Designing a minibinder against a plasmid stabilization protein

How does a small protein grip a surface where oily and aromatic side chains lie among charged ones? Covering the former frees them from water, while burying the latter is costly unless they find polar partners. This is the problem posed by a largely helical site on the plasmid stabilization system protein of Calycomorphotria hydatis.

The target sequence: MSYRVVFTPRAERELDQATDWWSENRDHFQAANWYIGFSDKIYGLADNPLLWPVADENDLVDFEVRQLNYGLSSHPTHRALFTVIEPDVVLVLTIRHLAQHRLTADDLDVTPN

Our starting minibinder, of 85 residues: QAEQSALFRILVKLHRELRDALSEDRGDYSEEQRAILAQLLERVKGLFRREGNRRNNGGDDDDEEEEIEEEVEEVEEALAEVLRQ

A model of the two together, with the target as the first chain:
Amino acid sequence: MSYRVVFTPRAERELDQATDWWSENRDHFQAANWYIGFSDKIYGLADNPLLWPVADENDLVDFEVRQLNYGLSSHPTHRALFTVIEPDVVLVLTIRHLAQHRLTADDLDVTPN
Amino acid sequence: QAEQSALFRILVKLHRELRDALSEDRGDYSEEQRAILAQLLERVKGLFRREGNRRNNGGDDDDEEEEIEEEVEEVEEALAEVLRQ
């Protein structure tokens, strides 16, 4: 079973912004590797997205929110929050640094604005 | 801080386009076309790393920049050809 992975406009912008952060605050090679690795892991949600844990933010919305963590080393630095829309879509809602505060319902809005 | 390189932006766009083309919703491609798309995706990943390395070294290797730009153009042309079919 394979799902189509779709990013909200917000998640696209956040992935780009985080890549820029790596370029500006670490180095450009780490930025490239981080982007490739995280993007590939997110697109891997096409296979078995329900194996990933439900996020604590699930209390904020009336649909199920799951999370996927990633870092260049064994210590994750970022997470992607996503929801599964049956029969065959994974919607990536937001990309966040793990040190950021708890999200609000507005951060998880599935509407395009 | 240095601005994000134009090549990084192009490579992000190409990576996303290639991933979208390889998805099930774009699955009208033949097995041969899908193999080409997968090969282009790996080339894009390599180019992204090369550009990151080039920028870390001060960004003044004009020969390397030109080689990366030429390969990006080759990937763009090859992708456009697959999408026309």
């Amino acid at each position: 079973m394979s799902y189509r992975v779709v990013f909200t406009p917000r998640a696209e912008r956040e992935l780009d912004q985080a890549t820029d952060w790596w370029s500006e605050n670490r180095d450009h090679f780490q930025a490239a590797n981080w982007y490739i690795g995280f993007s590939d892991k997110i697109y891997g949600l096409a296979d078995n997205p329900l194996l990933w844990p439900v996020a604590d933010e699930n209390d904020l919305v009336d649909f199920e929110v799951r999370q996927l963590n990633y870092g260049l080393s064994s210590h994750p630095t970022h997470r992607a929050l996503f929801t599964v829309i049956e029969p065959d879509v994974v919607l990536v809602l937001t990309i966040r640094h793990l040190a950021q505060h708890r999200l609000t319902a507005d951060d998880l809005d599935v509407t395009p604005n | 801080q240095a601005e994000q390189s134009a090549l990084f932006r192009i490579l992000v766009k190409l990576h996303r386009e290639l991933r979208d083309a390889l998805s099930e919703d774009r699955g009208d491609y033949s097995e041969e076309q899908r193999a080409i798309l997968a090969q282009l995706l790996e080339r894009v990943k390599g180019l992204f790393r090369r550009e990151g390395n080039r920028r870390n070294n001060g960004g003044d290797d004009d020969d390397e920049e030109e080689e990366i730009e030429e390969e990006v153009e080759e990937v763009e042309e090859a992708l456009a050809e697959v999408l026309r079919q």

All structures here are computed rather than measured, as is every verdict on whether a mutation strengthens, weakens or preserves binding. Each candidate is made from, and compared with, the best so far, our working design.

1. How, does Lys13Arg+Asn56Asp change binding? It boosts predicted binding, and this becomes the working design. In helix 2, Asp56 keeps a hydrogen bond to the target backbone at His28 and adds one at Phe29, perhaps offsetting the like charge of target Asp27, formerly a hydrogen-bond partner. Position 13, in helix 1, makes no lasting contact either way, though its contribution cannot be separated.

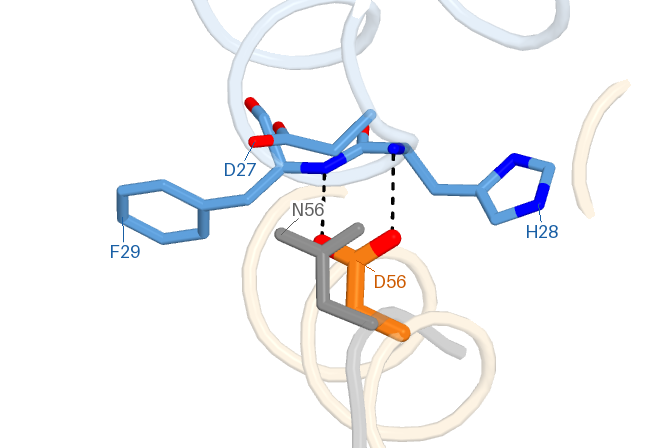
Asn56Asp beside target Asp27, His28 and Phe29, with the old side chain gray, the new one orange and target residues blue. These views use one predicted model apiece and draw its polar contacts as dashes; the description keeps to bonds found in a majority of the models.

2. Is binding gained or reduced with Lys45Arg+Asp56Glu? Greatly reduced, the prediction says. Arg45, in helix 2, preserves lysine's packing on target Ile36 and salt bridge to Asp40. The longer Glu56 loses the bond to target Phe29, and binder Arg49 stops packing against the target, but we cannot blame either mutation alone.

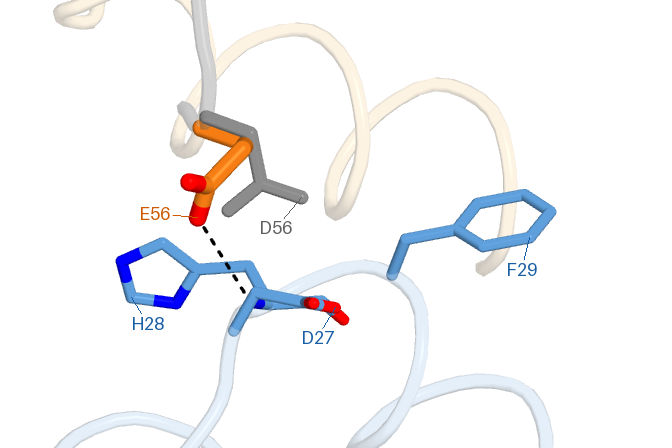
Asp56Glu beside target Asp27, His28 and Phe29.

3. Does Phe8Ile+Arg49Tyr show enhanced affinity over the working design? No, its computed affinity is sharply diminished. Position 8, in helix 1, trades target His28 for Phe29, while Tyr49 abandons arginine's contacts with target Phe29, Asn33 and Ile36. The binder shifts and sheds some packing on target Tyr35, suggesting a wider misfit.

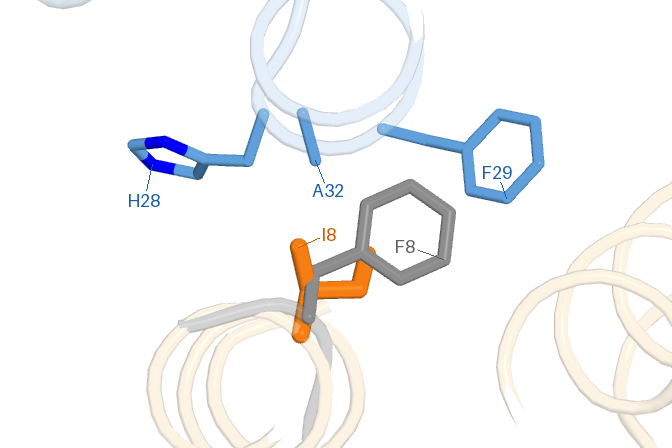
Phe8Ile near target His28, Phe29 and Ala32, with the old binder laid onto the new pose.

4. With Arg16Leu+Arg19Lys, is binding tightened or loosened? Much loosened, by the look of the model. In helix 1, Lys19 retains arginine's contacts with target Asp40 and Tyr43. Leu16 gives up the salt bridge to target Asp16 and leans on that same tyrosine, which loses its hydrogen bond with binder Asp20.

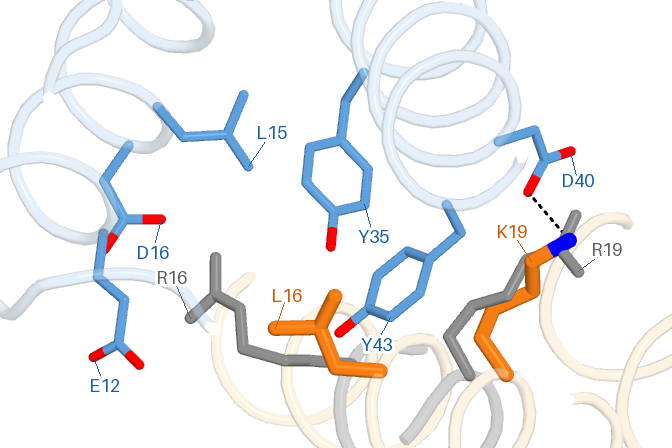
Arg16Leu+Arg19Lys near target Glu12, Asp16, Asp40 and Tyr43.

5. Following Arg9Asn+Arg16Met+Arg19Asn, how does the binder compare? It is predicted to bind comparably, so the working design stays. Asn9 loses a faint touch on target Asp20, Met16 rests on target Glu12, and Asn19 keeps only target Tyr43. The salt bridges from positions 16 and 19 both vanish, so neither seems indispensable.

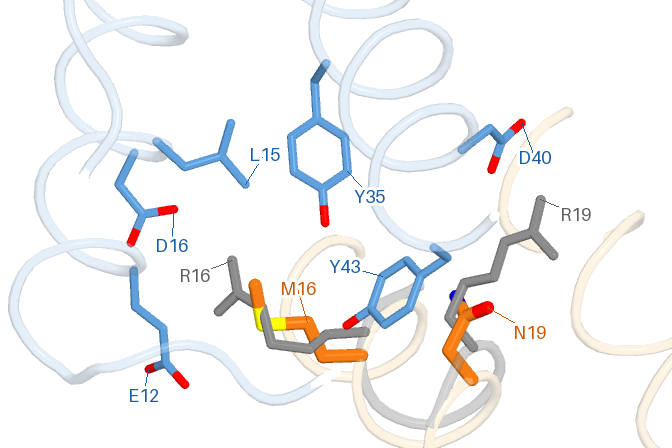
Arg16Met+Arg19Asn near target Glu12, Asp16, Asp40 and Tyr43.

6. What does Arg19His+Arg49Leu+Arg55Leu do to binding? It boosts modelled binding, and all three carry forward. His19 replaces the salt bridge to target Asp40 with a hydrogen bond. Leu49 forfeits a hydrogen bond to target Asn33 but adds Ala32 to its packing partners, while Leu55 lies against target His28 without arginine's hydrogen bond. Leucine plausibly suits the mostly nonpolar patch facing position 49, though the credit belongs to the trio.

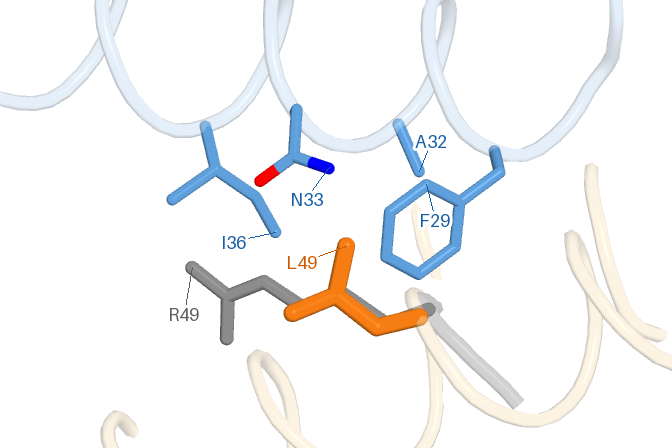
Arg49Leu among target Phe29, Ala32, Asn33 and Ile36.

7. Is binding gained or reduced with Glu3Lys+His15Ile? Gained, in the prediction, and we keep both. Lys3, in the opening loop, now grazes target His28. Ile15, in helix 1, stays against target Tyr35 but gives up histidine's contact with Ile36 and hydrogen bond to Asp40. A nonpolar neighbor may suit the tyrosine ring, and a new bond from binder Ala2's backbone to target His28 may also help.

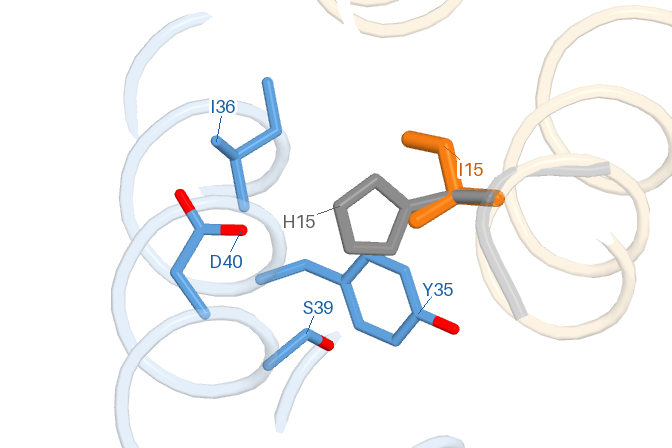
His15Ile near target Tyr35, Ile36, Ser39 and Asp40.

8. Does Lys3Met+Glu24Pro+Leu55Phe enhance affinity? No, expected affinity is diminished. Met3 loses touch with target His28, which Phe55 still covers, and position 24 moves from target Arg4 to Ser2. Binder Ala2 and Ser23 lose their hydrogen bonds to the target, the latter possibly because proline disturbs the end of helix 1.

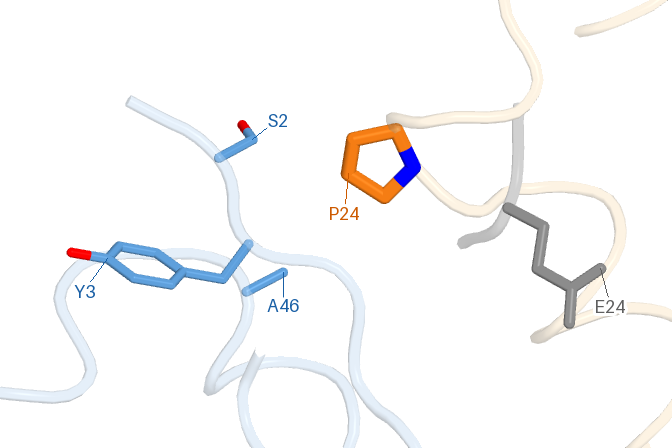
Glu24Pro near target Ser2, Tyr3 and Ala46, with the old binder laid onto the new pose.

9. With Lys45Phe+Asp56Pro, is the grip tightened or loosened? Greatly loosened, as modelled. The binder docks differently, with Phe45 against target Thr19, Ser23, His28 and Ala31, and Pro56 without a stable partner. Phenylalanine cannot form lysine's salt bridge, and proline may distort helix 2, so either could be responsible.

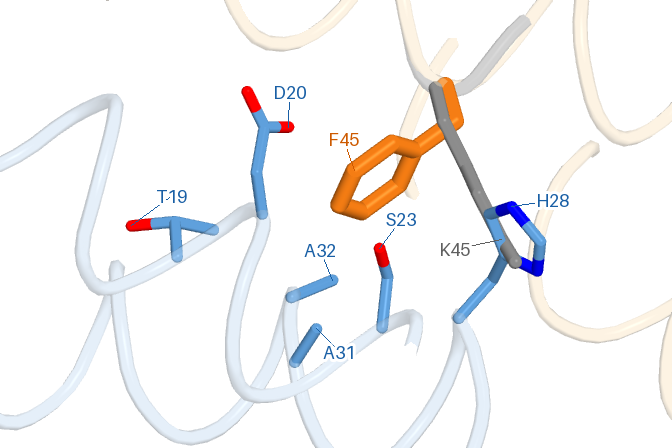
Lys45Phe near target Thr19, Ser23, His28 and Ala31, with the old binder laid onto the new pose.

10. Following Glu24Gln+Phe48Met+Leu55Ile, how does the candidate compare? Its computed binding is comparable, and we pass it over. Each position keeps its target partners: Arg4 for Gln24, His28 for Ile55, and Ala32, Tyr35 and Ile36 for Met48 in helix 2. Flexible methionine can apparently cover this patch much as a ring does.

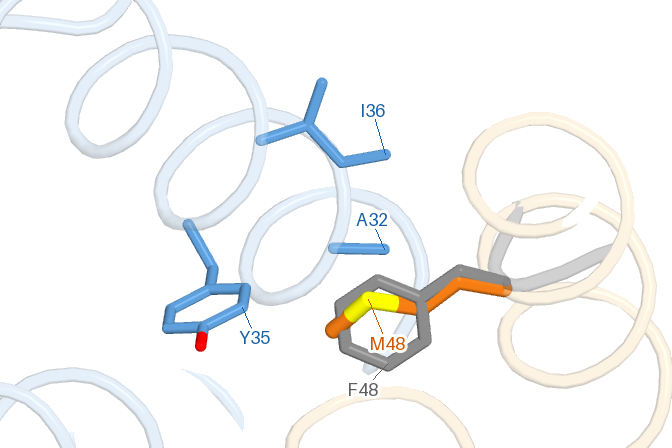
Phe48Met beside target Ala32, Tyr35 and Ile36.

11. How does Asp20Gln+Asp56Leu change binding? It leaves predicted binding as is. Gln20, in helix 1, only brushes target Tyr43, to which aspartate was hydrogen-bonded. Leu56 packs against target Asp27 and Phe29 without aspartate's bonds to the backbone; relief from charge repulsion may balance that loss.

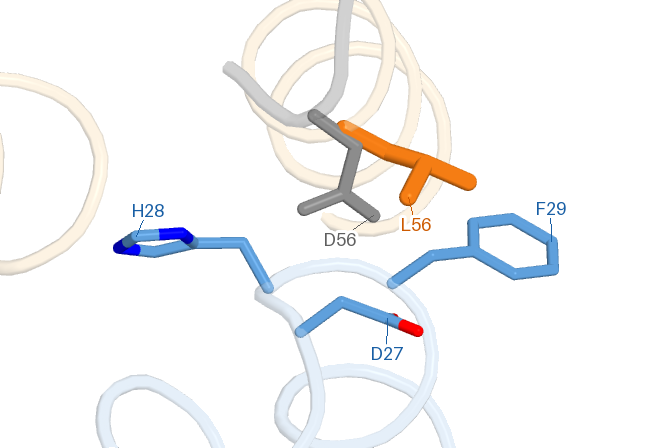
Asp56Leu beside target Asp27, His28 and Phe29.

12. Is binding gained or reduced with Lys45Pro+Asp56Arg? Reduced by a wide margin, in the model. The binder sits differently, and neither position holds on to the target. Proline removes the salt bridge to target Asp40 and probably disrupts helix 2, though arginine may share the blame.

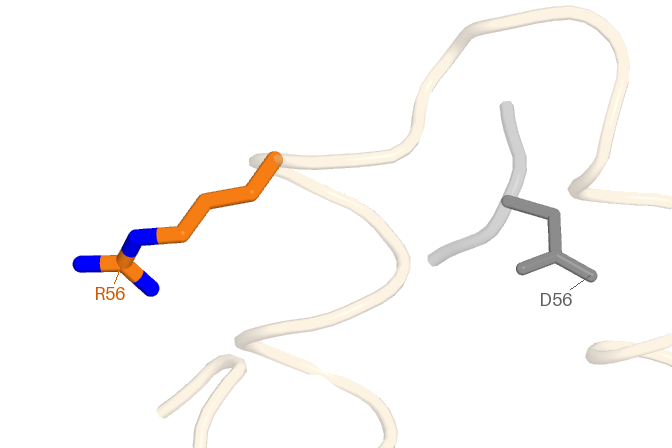
Asp56Arg, with the old binder laid onto the new pose and no target residue close enough to draw.

13. Does Ala2Asn+Glu71Asp show enhanced affinity? No, predicted affinity is comparable. Loop position 2 loses its backbone bond to target His28, while binder Arg16 gains a salt bridge to target Glu12, perhaps in compensation. Position 71, in helix 3, remains outside the interface.

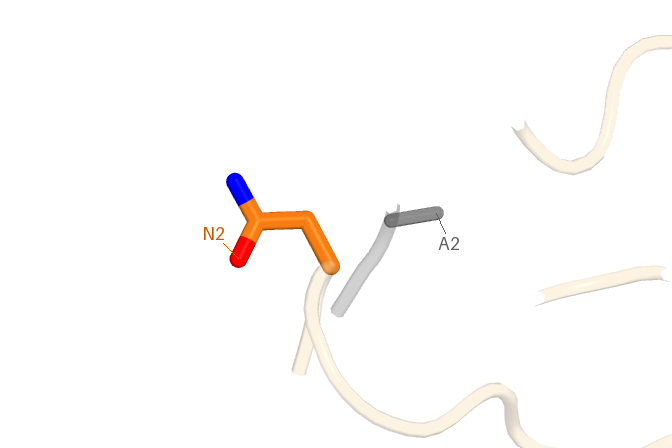
Ala2Asn, with the old binder laid onto the new pose and no target residue close enough to draw.

14. With Arg16Asp+Asp56Glu, is binding tightened or loosened? Loosened, the computation suggests. Position 16 gains a hydrogen bond to target Tyr43, but loses its salt bridge and brings negative charge near target Glu12, a likely penalty. Glu56 hydrogen-bonds to target His28 but misses Phe29, and may contribute to the decline.

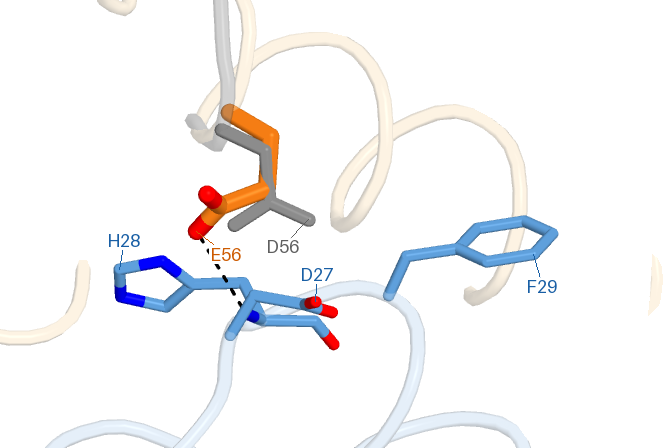
Asp56Glu near target Asp27, His28 and Phe29.

15. Following Arg16Ile+Ser23Phe, how does the binder fare against the working design? It is expected to bind worse. Ile16 exchanges a salt bridge for a glancing contact with target Tyr35. Phe23, in helix 1, still meets target Tyr43 but, lacking serine's hydroxyl, bonds to target Val5 backbone to backbone. Binder Val12 and Asp20 also lose hydrogen bonds, so the cost may be distributed.

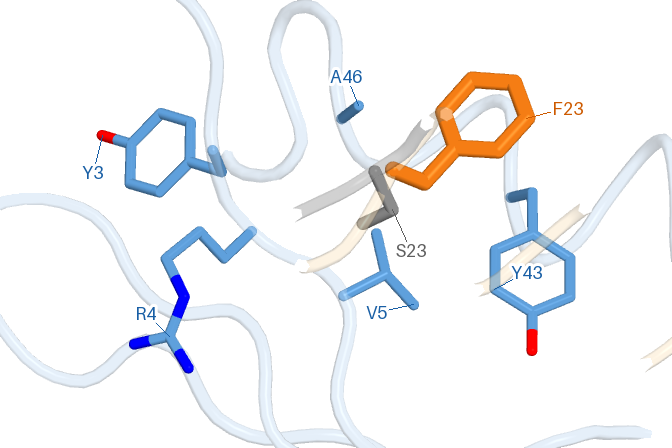
Ser23Phe near target Arg4, Val5 and Tyr43.

16. What does Phe8Asn+Leu49Phe do to binding? It erodes predicted binding. Phe49 reaches the same target residues as leucine, whereas the small, polar Asn8 leaves target Thr19 and scarcely reaches His28. Losing the ring at position 8 is a plausible cause, but so is added bulk at 49.

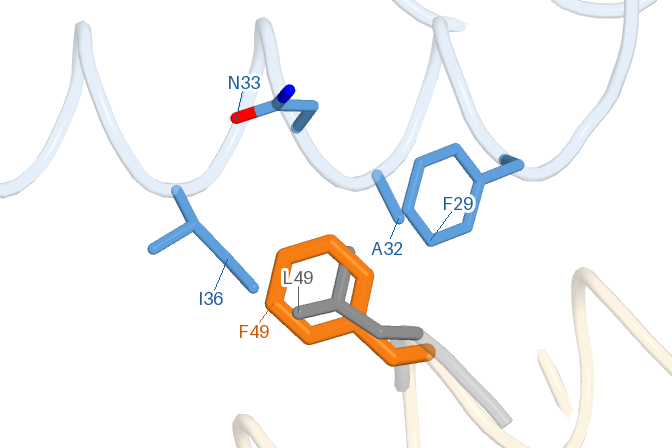
Leu49Phe among target Phe29, Ala32, Asn33 and Ile36.

17. Is binding gained or reduced with Gln1Asn+Gly52Ala? Neither; it is about unchanged in the model. At the binder's tip, the shorter Asn1 loses a hydrogen bond to target Ser23 and only skims Asp27 and His28. Ala52, in helix 2, now packs against target His28, possibly evening the exchange.

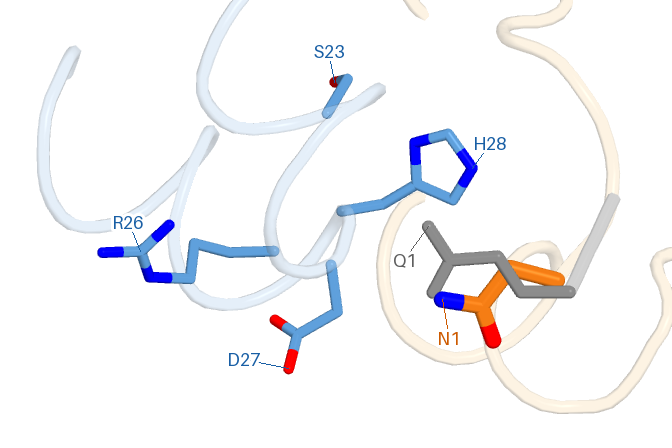
Gln1Asn near target Ser23, Arg26, Asp27 and His28.

18. Does Arg26Lys+Ala78Gly enhance affinity? No, computed affinity is comparable. Lys26, in a loop, keeps the positive charge and the salt bridge to target Asp88, though it no longer packs against target Arg4. Position 78, in helix 3, has no persistent target contact before or after.

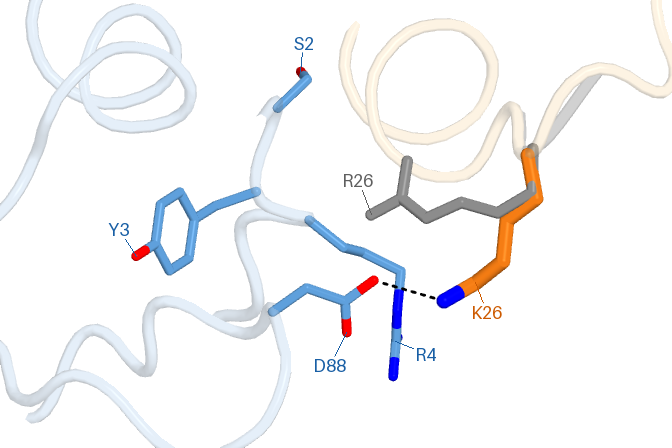
Arg26Lys near target Ser2, Tyr3, Arg4 and Asp88.

The best design overall is candidate 7, carrying Glu3Lys+Lys13Arg+His15Ile+Arg19His+Arg49Leu+Arg55Leu+Asn56Asp. It is predicted to bind far better than the start, with a confidently modelled interface.

Its sequence: QAKQSALFRILVRLIRELHDALSEDRGDYSEEQRAILAQLLERVKGLFLREGNRLDNGGDDDDEEEEIEEEVEEVEEALAEVLRQ

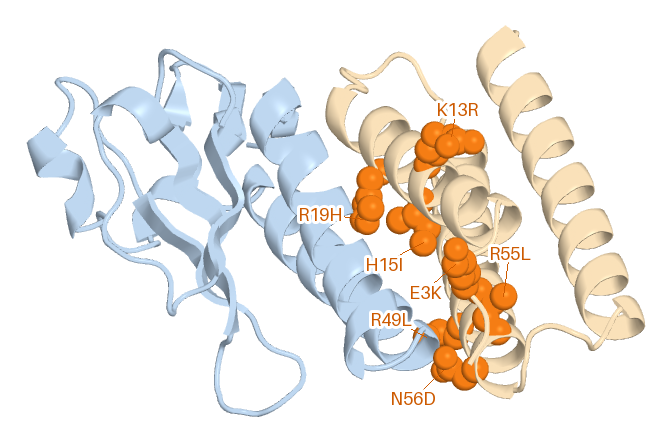
The final complex, with the target pale blue, the binder pale orange and side chains that differ from the start as orange spheres.

So what does this target want? Because mutations always come in groups here, lessons about single positions are inferences. The predictions favor a nonpolar center: binder Val12 and Ile15 on target Tyr35, phenylalanine or methionine at 48, and leucine at 49 over target Phe29, Ala32 and Ile36. Against target His28, they favor binder Phe8 and leucine or isoleucine at 55.

Around that center they favor polar partners: binder His19 and Lys45 for target Asp40, binder Arg16 for target Asp16, binder Ser23 for the backbone of target Val5, and arginine or lysine at 26 for target Asp88. Aspartate and leucine both appear acceptable at 56, and methionine at 16 is tolerated in one combination.

The predictions disfavor candidates that put proline into the contacting helices, place an acid or a branched nonpolar residue at 16, use glutamate at 56, or trade away Phe8 while making position 49 aromatic. Every replacement of Lys45 accompanies a large predicted loss, though always alongside a mutation at 56, so that lysine is prudent to keep.